Client: The target is Protein yippee-like: MGVIFKQFLDSASCNTNSKVYCCIICNTHLSTTDDIISKAFQGQHGKAYLFNAVVNIFQGPAEERSMTTGLHTVRDIHCTYCQTVVGWRYDKAYEESQKYKEGRYILEHALISCI

The starting nanobody, numbered sequentially rather than by an antibody scheme, is: QVQLVETGGGLVQPGGSLRLSCTASGFKIEEYVMRWVRQAPGKGLEWLSGILEKLGIITYADSVKGRFTISRDNAKNTLYLQMNSLQPDDTAVYFCAAQEAADENSEEEKELKTYWGQGTQVTVSS

In silico complex, binder last:
């Protein structure tokens, strides 16, 4: 339903300016604050943000990952300029409660900068 | 006060090698995103390589991958760029840059400052 999005959209008030997120290594633009769905995710390097859209990336091969929220099929996403893995895309979530993630992107907070 | 000082530039013949150094003061390089960037005459800035040591990330632009190697000596607070197989189109001013790394535990989102050195000239000519 929309309960998770209600909780996560409230955290968007911590970002009062529309800002651009860039690859931390090479500053290539990746996404904006307008595309944030949730800041309440965890990645491999700490906090992660769920985004509706990301640009200037290429996707790696699909792989299945067992996560605390169940099995998912994901693809690493790479900055197109420096090839750094900056997060992943959810191709498929096998648990019904997790299907809202499908087609959406994780960027790792430690791997992005805000300008 | 943050400072970055590049050294090691000069004139080299095609096929030659140079090692650039960037000595930092006012911060520890292992806590920052460290980058090498160059600017050829009449051109814009070109990112070449970067290192974020605390996450174990080292990357290169395609144009220099296999020829250039970024490294560091944390005890000397110095970043290096080993440049091999240099060609005339590598002629540029080379800059070291440092950017504050994002705080994994902070909920604050702020613009992360980037600091630049003054650059060192590399000229590849026969």
């Amino acid at each position: 339903m929309g309960v998770i999005f209600k909780q996560f959209l409230d955290s968007a008030s911590c970002n009062t300016n529309s800002k651009v997120y860039c690859c931390i290594i090479c500053n290539t633009h990746l996404s904006t604050t307008d595309d944030i769905i949730s800041k309440a995710f965890q990645g491999q390097h700490g906090k992660a943000y769920l985004f509706n859209a990301v640009v200037n990336i290429f996707q790696g091969p699909a792989e299945e990952r067992s996560m605390t929220t169940g099995l998912h099929t994901v693809r690493d996403i790479h900055c197109t300029y420096c090839q750094t893995v900056v997060g992943w895309r959810y191709d498929k979530a096998y648990e019904e409660s997790q299907k809202y993630k499908e087609g959406r992107y994780i960027l790792e907070h430690a791997l992005i900068s805000c300008i | 006060q943050v400072q970055l000082v590049e050294t090691g530039g000069g004139l080299v013949q095609p096929g030659g090698s140079l090692r650039l150094s960037c000595t930092a003061s006012g911060f520890k390089i292992e806590e920052y995103v460290m980058r090498w960037v160059r600017q050829a005459p009449g051109k814009g800035l070109e990112w070449l390589s970067g290192i974020l040591e605390k996450l174990g990330i080292i990357t290169y632009a395609d144009s220099v991958k296999g020829r250039f190697t970024i490294s560091r000596d944390n005890a000397k607070n110095t970043l290096y760029l080993q440049m091999n197989s240099l060609q005339p189109d590598d002629t540029a001013v080379y800059f070291c840059a440092a950017q504050e790394a994002a705080d994994e535990n902070s909920e604050e989102e702020k613009e992360l400052k980037t600091y630049w050195g003054q650059g060192t000239q590399v000229t590849v000519s026969s």

Consultant: All structures and binding effects here are computed predictions, with no experimental test behind them.

Client: The first trial is I57S, in the binder's CDR2, where isoleucine rests against target I25 and T84. What happens?

Consultant: It ranks far worse than the start, which remains the incumbent, our best design so far. No reliable bound arrangement is predicted. Small, polar serine probably cannot replace the hydrophobic cover over target I25.

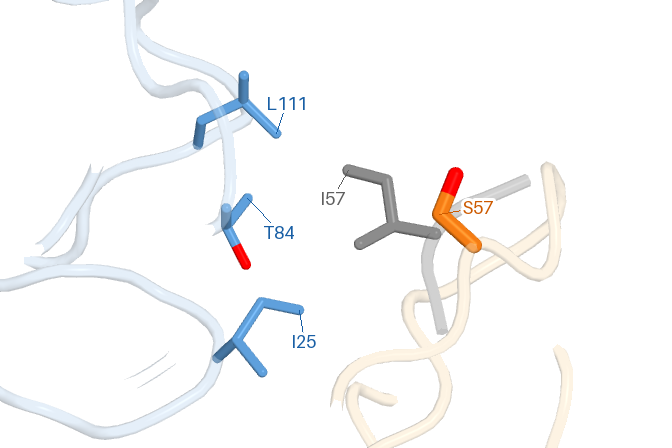
I57S is overlaid on the earlier pose, with the old side chain gray, the new one orange, and target I25, T84 and L111 blue. These views use one predicted model apiece and draw its polar contacts as dashes; some don't hold up in repeat predictions, and the text doesn't count them.

Client: What about D103T in CDR3? The aspartate only grazes target H109.

Consultant: The ranking is about level, so the incumbent stays. Threonine grazes the same residue. Binder E108 gains a salt bridge to target K39 while binder S106 loses its hydrogen bond to target K47, perhaps an even trade.

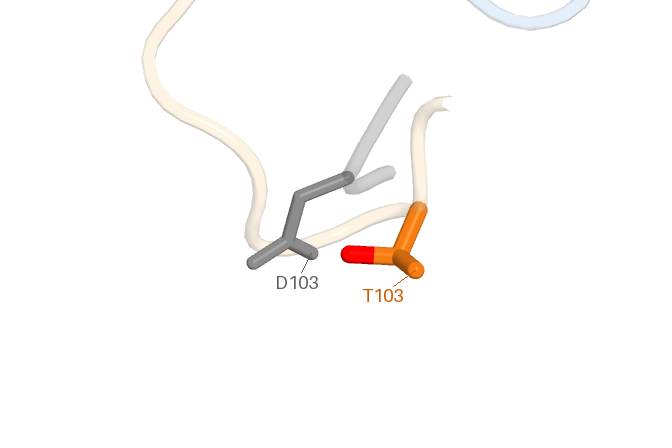
D103T is shown with no target residue close enough to draw.

Client: E104K reverses a CDR3 charge that lightly touches target H45, K47 and A110. Does that matter?

Consultant: It ranks about the same and is dropped. Lysine brushes those residues and target H109, apparently too loosely for its charge to count.

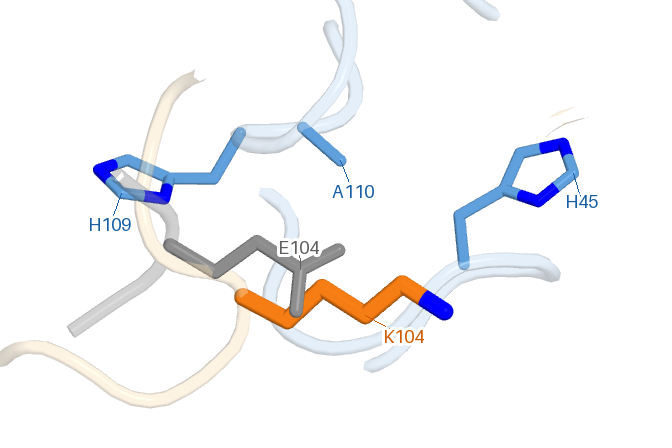
E104K is shown near target H45, H109 and A110.

Client: And L52D in CDR2, where leucine skims target I24, I25 and A110?

Consultant: That ranks far worse, and the complex cannot be modeled with confidence. Although leucine's contacts are light, a carboxylate beside these nonpolar residues would likely shed water without finding a compensating partner.

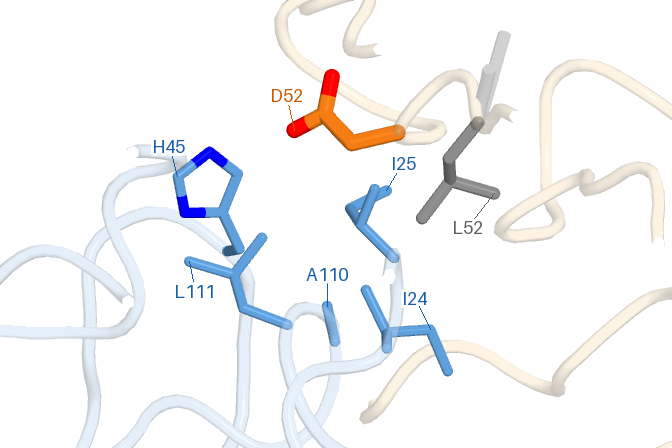
L52D is shown among target I24, I25, H45, A110 and L111.

Client: E107D shortens a CDR3 side chain lying against target K47. How does it fare?

Consultant: There is no real change, so glutamate stays. Aspartate forms a salt bridge with target K47, but that may merely offset the lost packing.

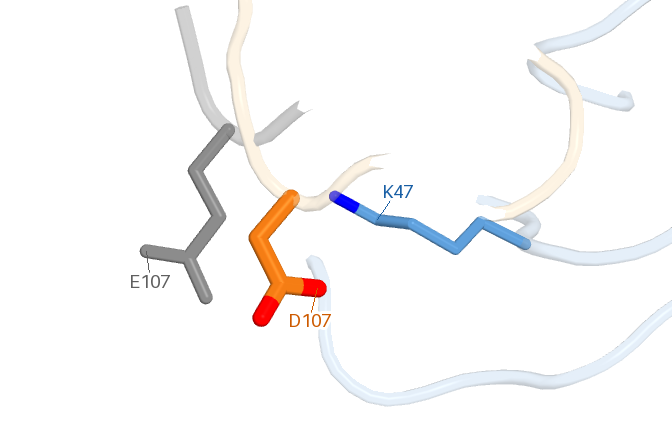
E107D is shown beside target K47.

Client: In CDR1, V33 nestles against target I24 and I25. What does V33A do?

Consultant: Alanine ranks far worse, leaving no dependable pose. Removing two methyl groups plausibly opens a gap against the target's isoleucine pair.

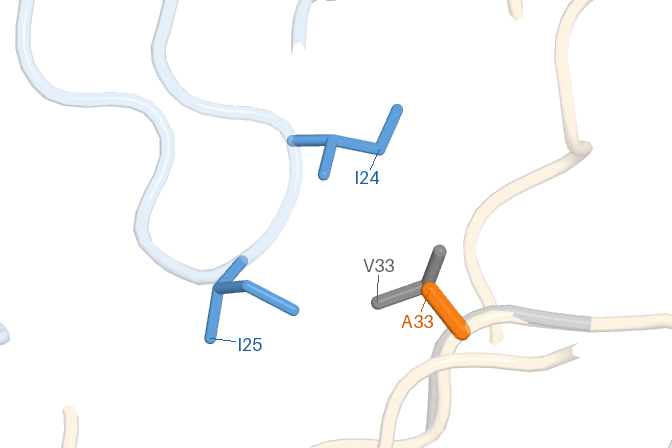
V33A is overlaid on the earlier pose beside target I24 and I25.

Client: What about E109D? This CDR3 glutamate packs against and hydrogen-bonds to target Y21 and Y49, and forms a salt bridge with target K39.

Consultant: It ranks better and becomes the incumbent. Aspartate keeps the bonds to target Y21 and K39 and adds a backbone hydrogen bond to target K19, while giving up the tyrosine packing and the bond to target Y49. The shorter side chain may seat the same charge more comfortably.

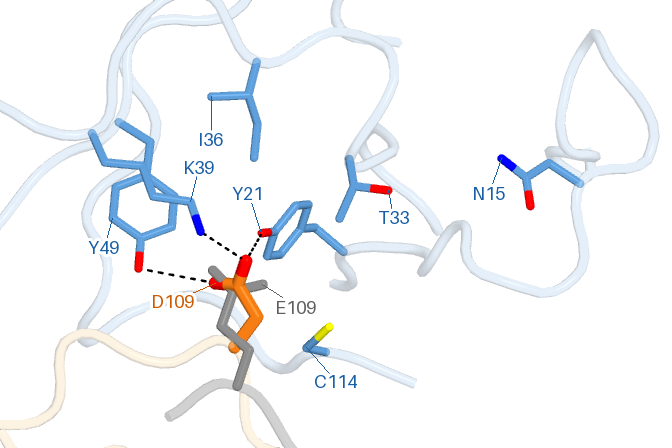
E109D is shown with target residues including Y21, K39, Y49 and C114.

Client: S106 in CDR3 hydrogen-bonds through its backbone to target K47. How does S106D compare?

Consultant: It roughly ties with the incumbent and is not kept. The hydrogen bond goes, and aspartate only brushes target K47. Any charge attraction seems just to balance that loss.

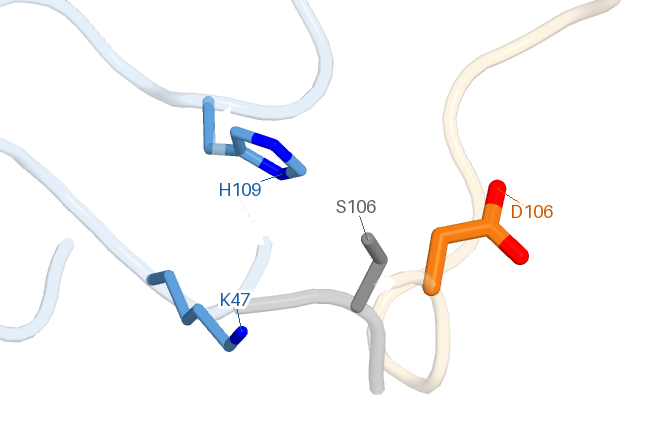
S106D is shown near target K47 and H109.

Client: A102P replaces a CDR3 alanine that just reaches target H109 and A110. What follows?

Consultant: The design ranks better, so proline is carried forward with D109. It packs against target I24, H109 and A110. Binder E104 also settles against target H109, hydrogen-bonding to it and to the backbone of target K47. Proline's ring probably supplies nonpolar surface while holding the loop in a useful shape.

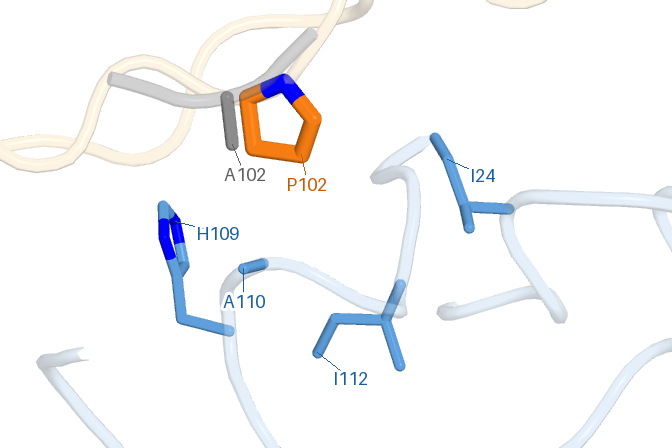
A102P is shown with target I24, H109, A110 and I112.

Client: Its CDR3 neighbor A101 has no steady target contact. What about A101L?

Consultant: Leucine ranks better and joins the incumbent. It touches target I24 only lightly, and binder R35 loses its hydrogen bond to target N27, so the contacts do not explain the gain.

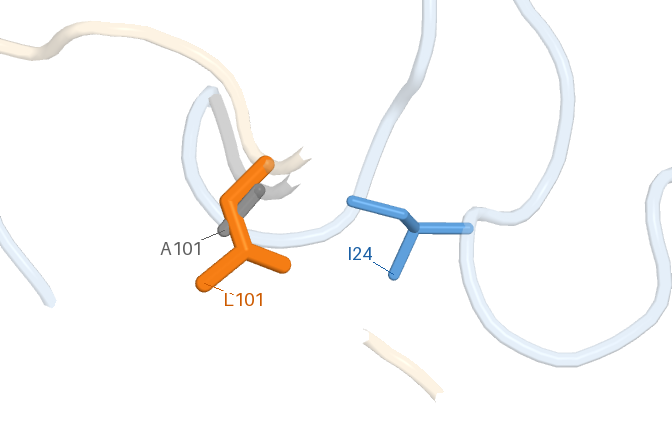
A101L is shown beside target I24.

Client: L55V alters a CDR2 leucine resting on target H45 and L111. Where does it land?

Consultant: It ranks worse, and leucine stays. Valine meets the same residues, and binder R35 regains its bond to target N27. The shorter side chain may simply fill the space less well.

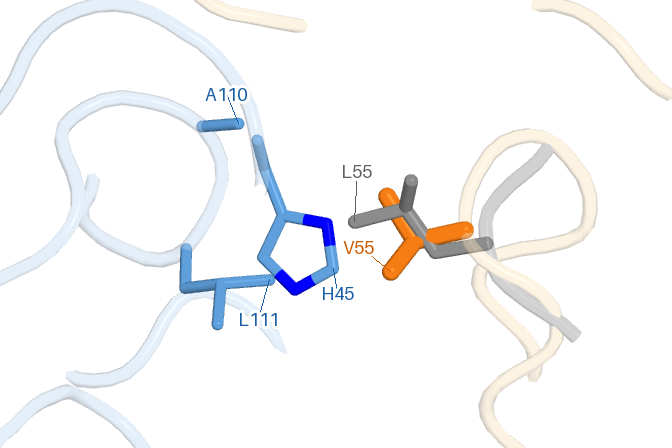
L55V is shown with target H45, A110 and L111.

Client: In the incumbent, binder E104 packs against target H109 and hydrogen-bonds to it and to the backbone of target A110. What does E104H do?

Consultant: The mutation ranks worse. Histidine makes only glancing contact with target H45, K47, H109 and A110. Lysine's neutral result comes from the starting design, where this position is loosely engaged; with the loop altered, there are bonds to lose, which likely explains the difference.

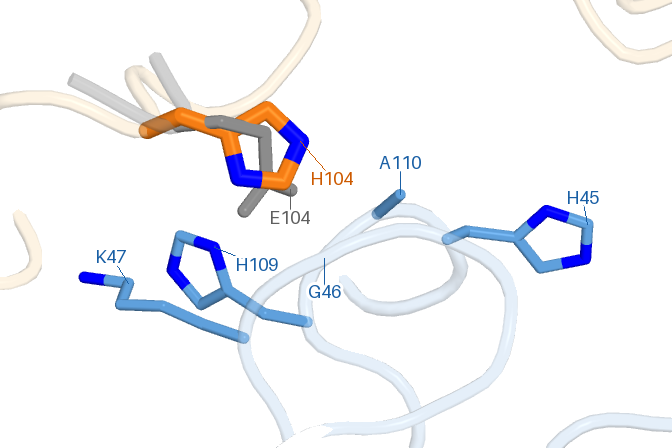
E104H is shown near target H45, K47, H109 and A110.

Client: Binder L52 now sits against target I25. What happens with its isomer, in L52I?

Consultant: It ranks far worse. Isoleucine still meets target I25, and binder R35 bonds to target N27 again, but packing is lost between binder L55 and target L111, and between binder E111 and target I115. Branching nearer the backbone may shift the binder's seating. Taken with L52D, this suggests that both shape and hydrophobicity matter.

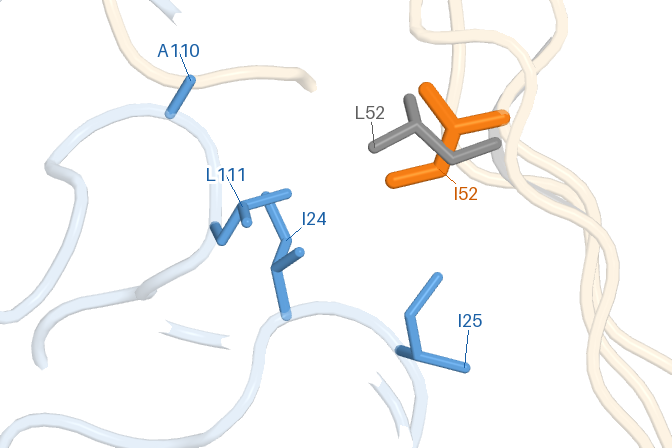
L52I is shown among target I24, I25, A110 and L111.

Client: How about S106F, at the CDR3 serine whose backbone bonds to target K47?

Consultant: Phenylalanine ranks worse. That bond survives, but binder E104 loses its bond to the backbone of target A110. The bulky ring may disturb the loop without gaining any packing.

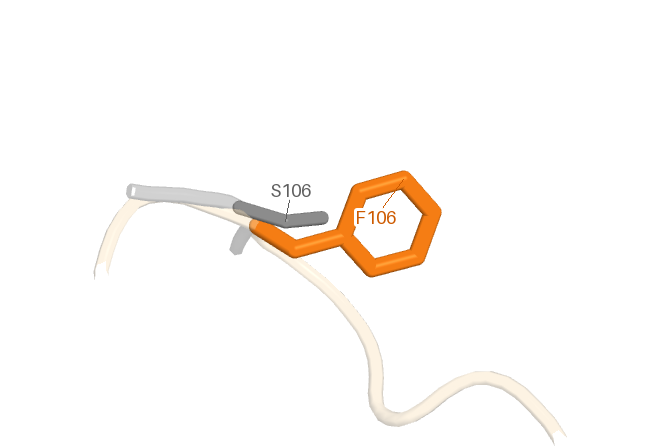
S106F is shown with no target residue within drawing range.

Client: And S106P, starting from that same contact with target K47?

Consultant: This also ranks worse. Proline loses the bond and leans on target H109, to which binder D103 gains a backbone hydrogen bond. Binder E104 loses its hold on target H109 and A110. Proline restricts the backbone and lacks an amide hydrogen, so it probably reshapes the loop unfavorably here.

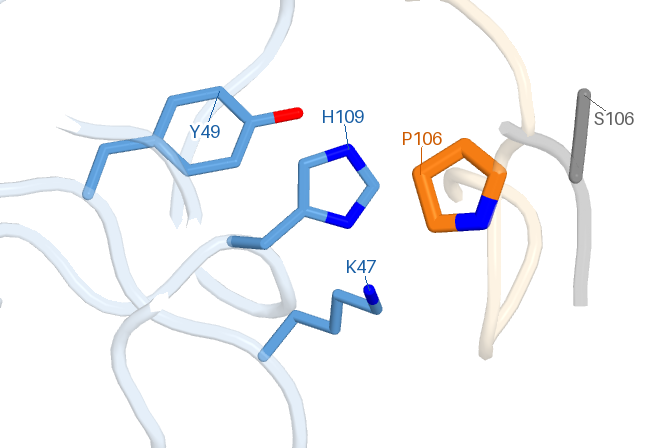
S106P is shown with target K47, Y49 and H109.

Client: Q99W replaces a CDR3 glutamine that brushes target I24 and S113. What is the result?

Consultant: It ranks worse than the incumbent. Tryptophan packs against target N27 and S113, and binder T59 against target C82. However, binder E111 leaves target I115, and binder L112 loses its backbone pairing with target C114. The large ring may push that end of CDR3 off the target's strand.

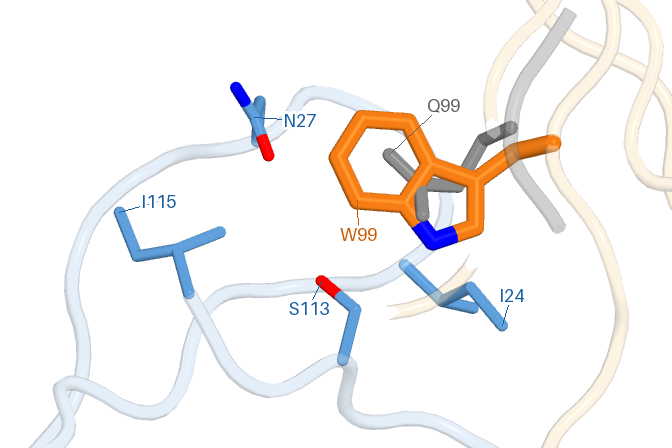
Q99W is shown with target I24, N27, S113 and I115.

Client: What of S106T, again at the serine bonded to target K47?

Consultant: The ranking hardly moves, and the incumbent stands. Threonine preserves the backbone bond, presumably being similar enough to leave the loop undisturbed.

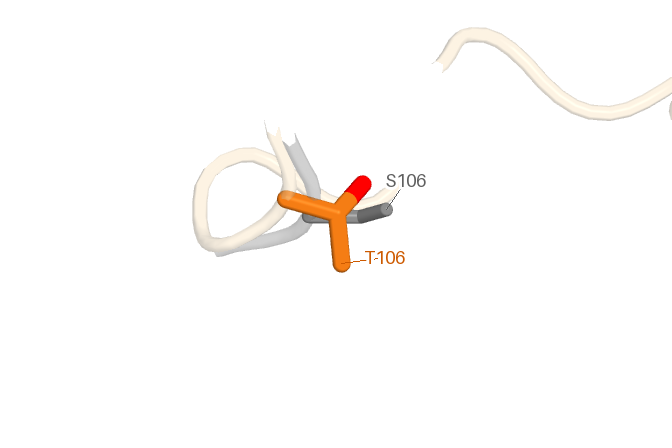
S106T is shown with no target residue near enough to include.

Client: Which design is best overall?

Consultant: The one carrying E109D, A102P and A101L, which ranks far better than the start and has a confidently predicted interface: QVQLVETGGGLVQPGGSLRLSCTASGFKIEEYVMRWVRQAPGKGLEWLSGILEKLGIITYADSVKGRFTISRDNAKNTLYLQMNSLQPDDTAVYFCAAQELPDENSEEDKELKTYWGQGTQVTVSS

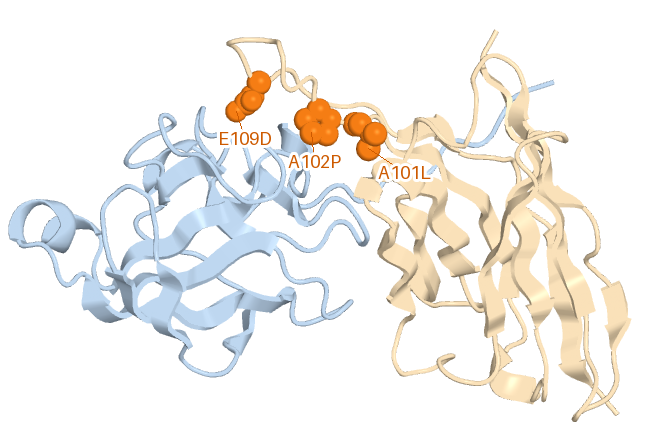
The final complex shows the target in pale blue, the binder in pale orange, and the side chains from E109D, A102P and A101L as orange spheres.

Client: So what does this target want from a binder?

Consultant: The predictions favor closely fitted hydrophobic cover around target I24 and I25, supplied by binder V33, L52, I57 and P102, with binder L55 against target H45 and L111. Binder R35 and framework W47 add packing and hydrogen bonds to the target backbone at the isoleucines, though neither is varied here.

In CDR3, they favor proline at 102, leucine at 101 for unclear reasons, and glutamate at 104 to engage target H109 and A110. Binder position 109 prefers the shorter acid, which in the final model hydrogen-bonds to target Y21, Y49 and H109. Position 106 accepts small polar residues, and binder E111 and L112 appear best left seated along the target strand from S113 to I115.

For predicted binding, avoid shrinking binder positions 33, 55 or 57, putting an acid or earlier branching at 52, histidine at 104, proline at 106, or large aromatic rings at 99 or 106. A new contact may not repay what it displaces elsewhere.